# Mutating an antibody Fv against a YcxB-like protein

The target is a YcxB-like protein domain-containing protein, possibly just one domain of it.

Target sequence: MTKINWGKGGSFNHGRVEGTDYRCERYAIGDKDNKEYWYMLADNHLTYLCAKGPFSTVEERDQHIIKEVEKRHESTNHR

Starting Fv: VH: DVQLVESGGGLVQPGGSLRLSCTVSGISISNNIMTWVRQAPGKGLEYIGYILPDGATGYADSVKGRFTISKDTSKNTVYLQMNSLRAEDTAVYYCARAAVVGRYLDLWGQGTLVTVSS VL: DIQMTQSPSTLSASVGDRVTITCQSSQNEDNELDVSWYQQKPGKAPKLLIYWADTLESGVPSRFSGSGSGTEFTLTISSLQPDDFATYYCAGSYNPLRITFGQGTKLEIK

Predicted starting complex, target first:
Amino acid sequence: MTKINWGKGGSFNHGRVEGTDYRCERYAIGDKDNKEYWYMLADNHLTYLCAKGPFSTVEERDQHIIKEVEKRHESTNHR
Amino acid sequence: DVQLVESGGGLVQPGGSLRLSCTVSGISISNNIMTWVRQAPGKGLEYIGYILPDGATGYADSVKGRFTISKDTSKNTVYLQMNSLRAEDTAVYYCARAAVVGRYLDLWGQGTLVTVSS
Amino acid sequence: DIQMTQSPSTLSASVGDRVTITCQSSQNEDNELDVSWYQQKPGKAPKLLIYWADTLESGVPSRFSGSGSGTEFTLTISSLQPDDFATYYCAGSYNPLRITFGQGTKLEIK
Repeated sequence: MTKINWGKGGSFNHGRVEGTDYRCERYAIGDKDNKEYWYMLADNHLTYLCAKGPFSTVEERDQHIIKEVEKRHESTNHR
Repeated sequence: DVQLVESGGGLVQPGGSLRLSCTVSGISISNNIMTWVRQAPGKGLEYIGYILPDGATGYADSVKGRFTISKDTSKNTVYLQMNSLRAEDTAVYYCARAAVVGRYLDLWGQGTLVTVSS
Repeated sequence: DIQMTQSPSTLSASVGDRVTITCQSSQNEDNELDVSWYQQKPGKAPKLLIYWADTLESGVPSRFSGSGSGTEFTLTISSLQPDDFATYYCAGSYNPLRITFGQGTKLEIK
């Protein structure tokens, strides 16, 4: 099961995707009544891969990170 | 070596337009987040906006609607189109690369001066 | 938007002194604020020193350090060197759409 290890302190919004070469950054746009959740994905050299959103909930965004990483990880392994 | 070089600065009248260029070497803008930051003479730094690899942009409220960030990946160049210029837009304009996923600026150009004056 | 307020505006110190610069954010809603620090010498572009509040950028001397959480952050120079004469900026960021710089702290060597 793919897991995201979120940072603490200053790196709270930066995630290390355990067992893979992927990192992610979580963020939100809008005010508290209309928040849209987003993420960015990067490789282990911190090269930008994509930005995805909007998601209406944090849970929906986080699940999408996992699915996106799993898709990319499978693609690398299926040569 | 990574190098960011701004150009296109100069003297322009209020209400006028100017396009700045940031030519990048050593990294590809096609997979990097690029930003613009300005500094009025004797003043602090002001974030202008960004362009993502997929072309999405965002702007500070002070310039929204007047400034447009674009890029030409075949030339490895980022642009800042500035319209409806005002005296308060007088500044040194820097381009910068946002390191990893977009929240801090680890590579900077040396800047180009824009002076808006009649 | 968030506001980043630095103090002091100007700081005078001697070579060898320990120097601390403070940056206060107006909010840290949902604990989403990232903080970075930059050094700028006269006539030069800014240079990244610290990211994620406390992580030292590669090539930056170890006498520089960052700390803080919530709404209060500090940059410390443990033993001031002549090369450290510069203006220092903090920056706070909720997301890629908004990066806000503090007004700057000019560090003058006595």

The prefixes H: and L: mark the binder's heavy and light chains, and target residues have no prefix. Numbering is sequential along each chain. All structures and outcomes here are computed, and none has been tested experimentally.

The site consists mainly of strands and loops. Initially, the heavy chain rests against Met40, Thr47 and Tyr48 and reaches Glu25, while the light chain meets the Gly10–His14 stretch, Tyr27, Lys35 and Met40. Each mutant is compared with the reference, the best design so far.

## H:Arg103Ala and L:Glu29Gln

The binder receives alanine in place of H:Arg103 and glutamine in place of L:Glu29. The predicted outcome for binding is essentially no change.

The CDR-H3 arginine packs against Asn13, forms a salt bridge with Glu25 and hydrogen-bonds to the Arg26 backbone. Alanine keeps none of this, although H:Val100 picks up Ala42. Either side chain at L:29 only grazes Lys35. The salt bridge seems dispensable, perhaps because exposed charges are already well satisfied by water. The reference stays.

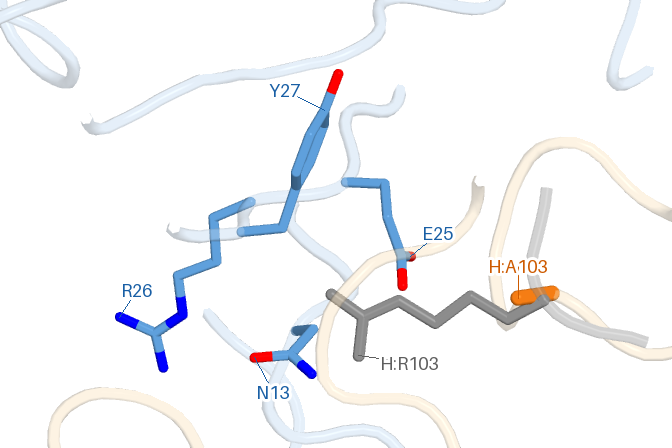
H:Arg103Ala near Asn13, Glu25, Arg26 and Tyr27, with the old side chain gray, the new one orange and target residues blue. Here and below, any dashes link polar atoms that lie close in one sampled model; some don't hold up in repeat predictions, and the text doesn't count them.

## L:Glu32Trp and L:Leu97Tyr

With tryptophan in place of L:Glu32 and tyrosine in place of L:Leu97, modelled binding improves.

Position L:32, in CDR-L1, keeps its backbone hydrogen bond to Asn13 but loses its packing there. In CDR-L3, the leucine has no stable partner, whereas tyrosine's ring lies against Tyr27 and Met40, and it hydrogen-bonds to Tyr27. That is a plausible source of the gain, though the mutations are not separated. Both enter the reference.

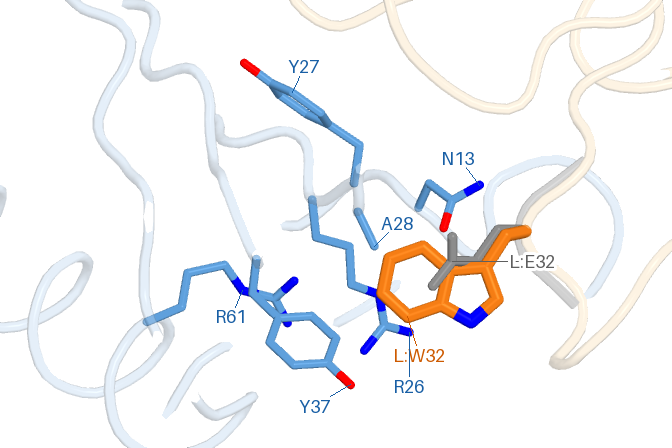
L:Glu32Trp with Asn13, Arg26, Tyr27, Ala28 and Arg61.

## H:Tyr50Met

Methionine in place of H:Tyr50 gives a gain in predicted affinity.

Neither residue at this CDR-H2 position holds the target, so the effect is presumably indirect. The pose shifts: H:Leu52 and H:Asp54 settle against Tyr48, the aspartate adding a hydrogen bond, while CDR-H1 releases Thr47 and Met40. This mutant becomes the reference.

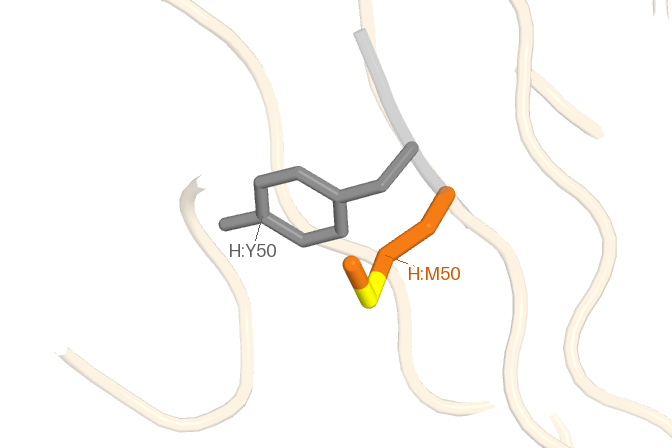
H:Tyr50Met, with no target residue near enough to draw.

## H:Leu52Pro and L:Asp30Val

Next come proline in place of H:Leu52 and valine in place of L:Asp30. The prediction is reduced binding.

Proline still meets Tyr48, but the hydrogen bond from H:Asp54 disappears, possibly because proline constrains the backbone. Position L:30 trades a faint contact with Lys35 for faint ones with Ala28–Gly30. Either mutation could be responsible, and neither is kept.

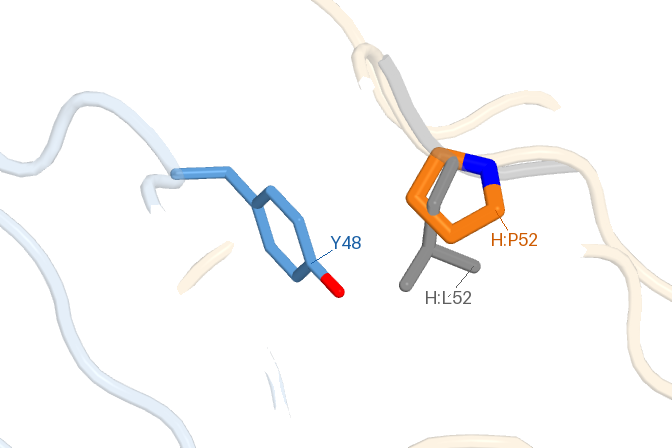
H:Leu52Pro beside Tyr48.

## H:Gly58Asp

According to the prediction, aspartate in place of H:Gly58 makes the binder much worse at holding the target.

Neither residue makes steady target contact, and the loss of L:Asn95 packing on Trp38 hardly explains so large a drop. CDR-H2 may need glycine's small size or backbone freedom here. Glycine stays.

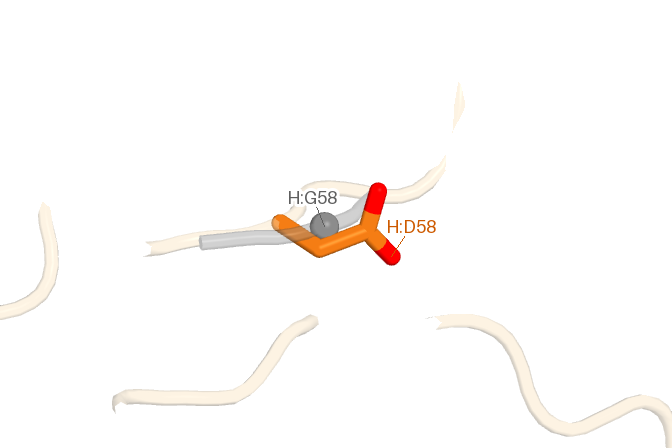
H:Gly58Asp, with no target residue within drawing range.

## L:Trp32Glu

The binder now takes glutamate in place of L:Trp32, and the expected outcome is a decline.

In the current pose, tryptophan covers Gly9, Phe12 and Asn13, and its backbone hydrogen-bonds to Asn13. The smaller, charged glutamate retains only Phe12, and light-chain packing on Ala28 and Ile29 also slips. In this setting it seems a poor substitute for the broad ring, so the reference stands.

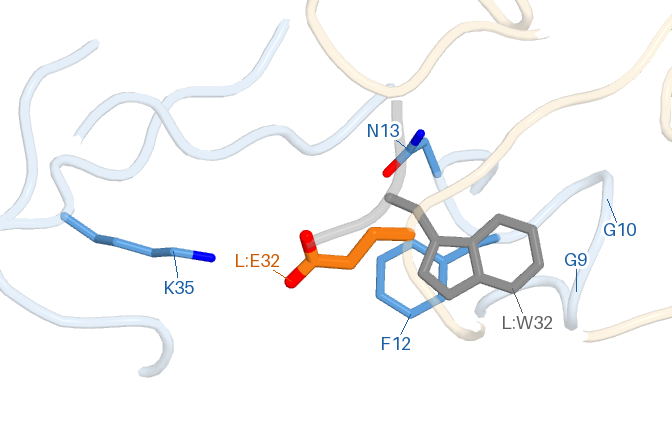
L:Trp32Glu near Gly9, Phe12 and Asn13.

## H:Pro53Leu

After leucine is put in place of H:Pro53, predicted binding is greatly reduced.

Proline sits against Tyr48, and the mutant has no reliable pose from which to read contacts. Leucine is also hydrophobic, so the missing property may be proline's ability to fix the shape of CDR-H2. Proline is retained.

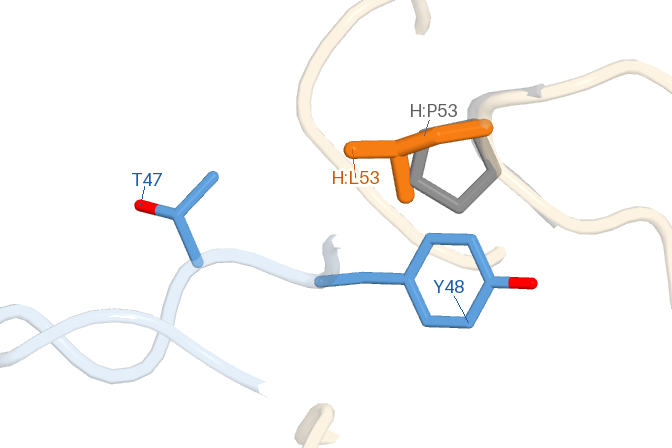
H:Pro53Leu with Thr47 and Tyr48.

## H:Asp54Phe

Phenylalanine in place of H:Asp54 brings a large loss of predicted affinity.

Aspartate both packs against Tyr48 and hydrogen-bonds to it. Phenylalanine's side chain cannot make that bond and may be too bulky, but with no trustworthy pose this remains conjecture. The mutation is dropped.

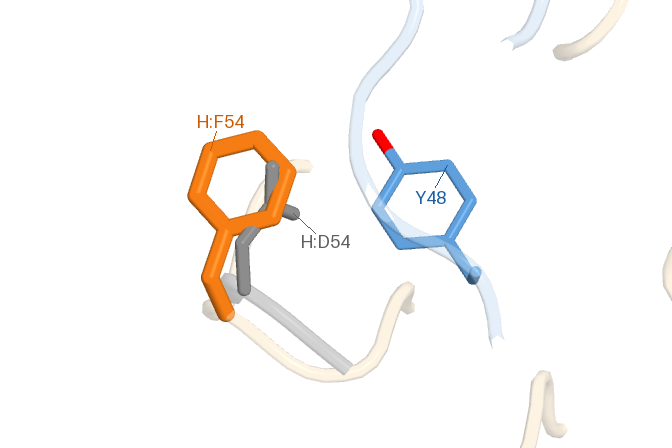
H:Asp54Phe beside Tyr48, with the mutant laid onto the earlier design's pose.

## H:Arg103Met and L:Tyr97Gly

Consider methionine in place of H:Arg103, with glycine in place of L:Tyr97. The computed verdict is weaker binding.

By now the arginine only brushes Tyr27, Met40 and Tyr48, and methionine brushes Met40 alone. The tyrosine packs against Trp38, a contact glycine cannot supply, and the pose shifts. Losing the aromatic ring is the likelier cause, though it is not isolated. Neither mutation is kept.

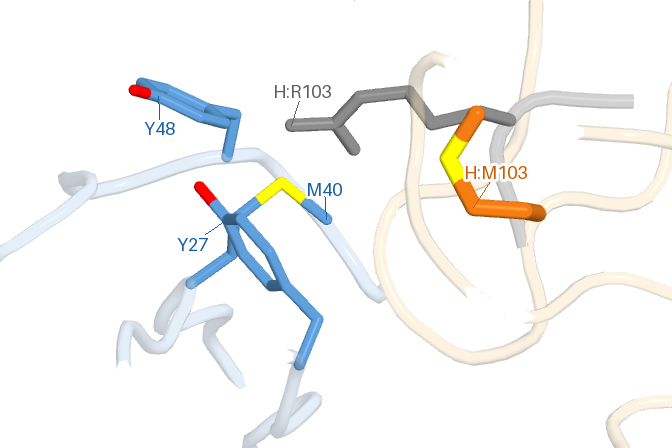
H:Arg103Met near Tyr27, Met40 and Tyr48.

## L:Asp34Leu

The prediction has leucine in place of L:Asp34 leaving the binder far less able to hold the target.

This CDR-L1 aspartate lies near the like-charged Glu25, but it also packs against His14 and hydrogen-bonds to it. Leucine only skims Gly10, Ser11 and Glu25, and L:Trp52 loses His14 too. The histidine contacts apparently outweigh any repulsion, and aspartate stays.

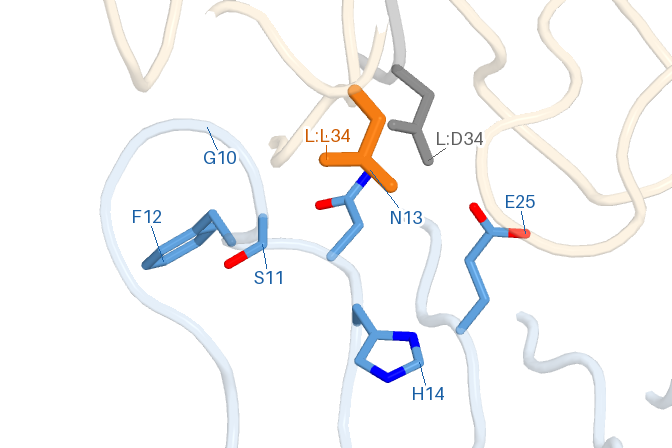
L:Asp34Leu among Gly10, Ser11, His14 and Glu25.

## L:Asp34Ser and L:Tyr94Phe

The binder receives serine in place of L:Asp34 and phenylalanine in place of L:Tyr94. The predicted result is a steep decline.

Serine is polar but short, and it too loses His14. In CDR-L3, tyrosine's packing on Ile29 gives way to glancing contacts with Tyr27–Ile29. A salt bridge gained between L:Asp30 and Lys35 does not compensate. Either mutation may contribute, and both are discarded.

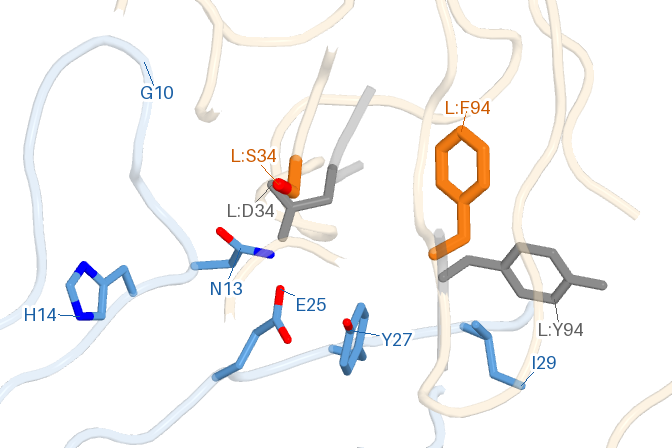
L:Asp34Ser and L:Tyr94Phe with Asn13, His14, Glu25, Tyr27 and Ile29.

## L:Trp32Glu and L:Leu33Ile

With glutamate in place of L:Trp32 and isoleucine in place of L:Leu33, predicted binding improves.

Glutamate leaves tryptophan's contacts with Gly9 and Phe12 and packs against Asn13 and Arg26–Ala28. It forms salt bridges with Arg26 and the helical Arg61, and a backbone-to-backbone hydrogen bond with Ala28. Where leucine scarcely reaches Asn13, isoleucine takes over the backbone hydrogen bond to it.

Glutamate alone fares worse on this same reference, so isoleucine makes the difference in this pairing. Its branching close to the backbone may set the loop so that glutamate reaches the arginines. Both mutations enter the reference.

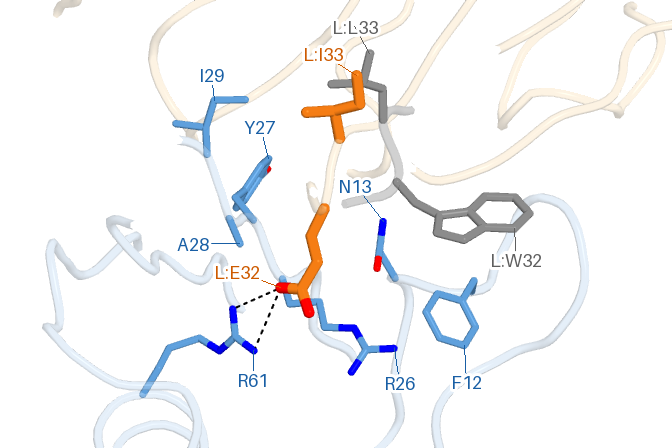
L:Trp32Glu and L:Leu33Ile with Asn13, Arg26, Tyr27, Ala28 and Arg61.

## H:Pro53Leu and H:Ala98Gln

Leucine in place of H:Pro53, with glutamine in place of H:Ala98, yields a large loss of modelled affinity.

Leucine still touches Tyr48, but the pose shifts, and H:Leu52 and H:Asp54 come away from that ring. Position H:98, in CDR-H3, has no lasting target contact either way. This fits a shaping role for proline, though glutamine may share the blame. The reference is unchanged.

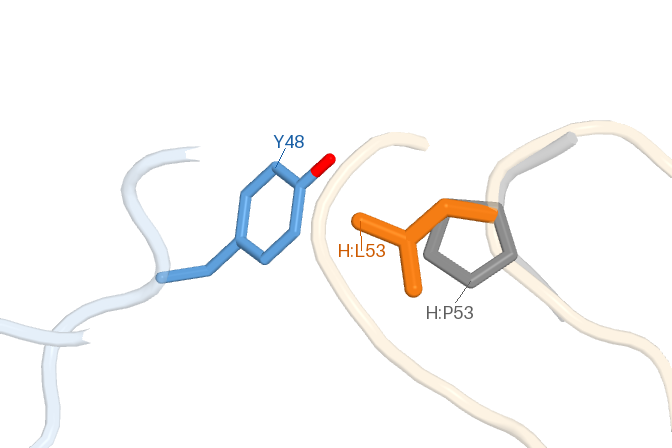
H:Pro53Leu beside Tyr48, with the old binder laid onto the new pose.

## H:Pro53Leu and H:Gly55Arg

Here leucine in place of H:Pro53 accompanies arginine in place of H:Gly55. The prediction is sharply reduced binding.

Leucine again keeps Tyr48, and arginine, like glycine, finds no steady partner. The losses appear in CDR-L1, at Asn13, Ile29 and Lys35, which local contacts do not explain. Every mutant carrying H:Leu53 fares poorly, and this one is also set aside.

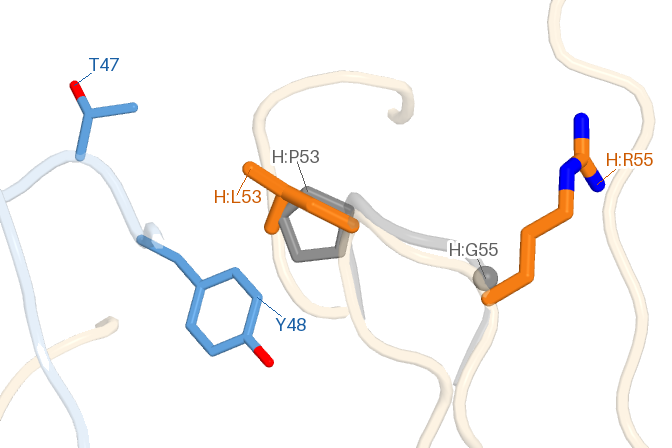
H:Pro53Leu and H:Gly55Arg with Thr47 and Tyr48.

## H:Ile33Val and L:Asn31Asp

According to the prediction, valine in place of H:Ile33 and aspartate in place of L:Asn31 greatly weaken the binder's hold.

Neither residue at H:33, in CDR-H1, steadily touches the target. The asparagine packs against Ile29 and hydrogen-bonds to Lys35. Aspartate might seem suited to lysine, yet it meets Phe12 instead, and L:Glu32 loses its backbone bond to Ala28. A rearranged CDR-L1 is a plausible cause, though valine's part is unknown. Neither mutation is kept.

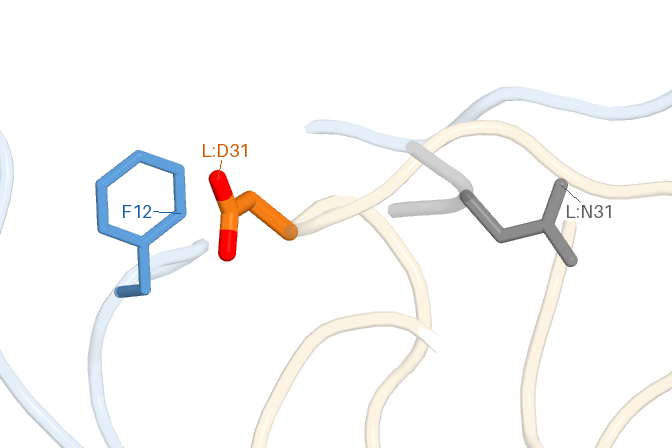
L:Asn31Asp near Phe12, with the old binder laid onto the new pose.

## What the predictions favor

The best design carries H:Tyr50Met, L:Leu33Ile and L:Leu97Tyr, with L:32 back at its original glutamate. Its modelled interface is confident, and its predicted binding is far better than at the start.

Final Fv: VH: DVQLVESGGGLVQPGGSLRLSCTVSGISISNNIMTWVRQAPGKGLEYIGMILPDGATGYADSVKGRFTISKDTSKNTVYLQMNSLRAEDTAVYYCARAAVVGRYLDLWGQGTLVTVSS VL: DIQMTQSPSTLSASVGDRVTITCQSSQNEDNEIDVSWYQQKPGKAPKLLIYWADTLESGVPSRFSGSGSGTEFTLTISSLQPDDFATYYCAGSYNPYRITFGQGTKLEIK

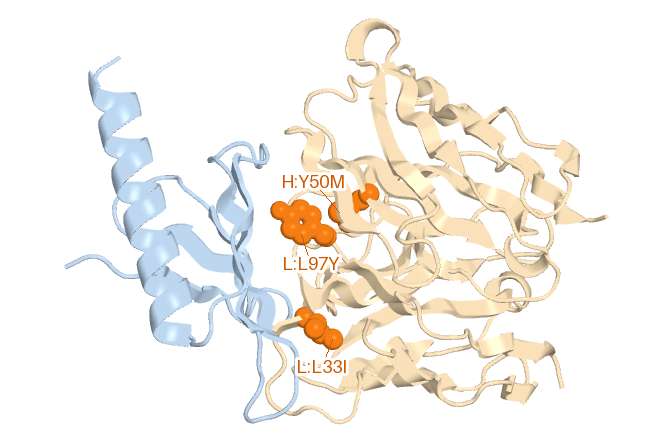
The final complex, with the target pale blue, the binder pale orange and side chains that differ from the start as orange spheres.

On the light chain, the predictions favor an acid at L:32 facing Arg26 and Arg61, provided isoleucine follows at L:33. They also favor a neutral amide at L:31 for Ile29 and Lys35, and aspartate at L:34 for His14. Ring-bearing side chains supply packing: L:Trp52 on His14, L:Tyr94 on Ile29, and L:Pro96 and L:Tyr97 on Trp38.

On the heavy chain, they favor H:Leu52, H:Pro53 and H:Asp54 gathered on Tyr48, with methionine at H:50 and glycine at H:58. The small hydrophobic H:Val100 covers Met40, Leu46 and Tyr48.

The modelled results argue against leucine at H:53, phenylalanine at H:54 and aspartate at H:58, and against removing L:Asp34 merely because another acid lies nearby.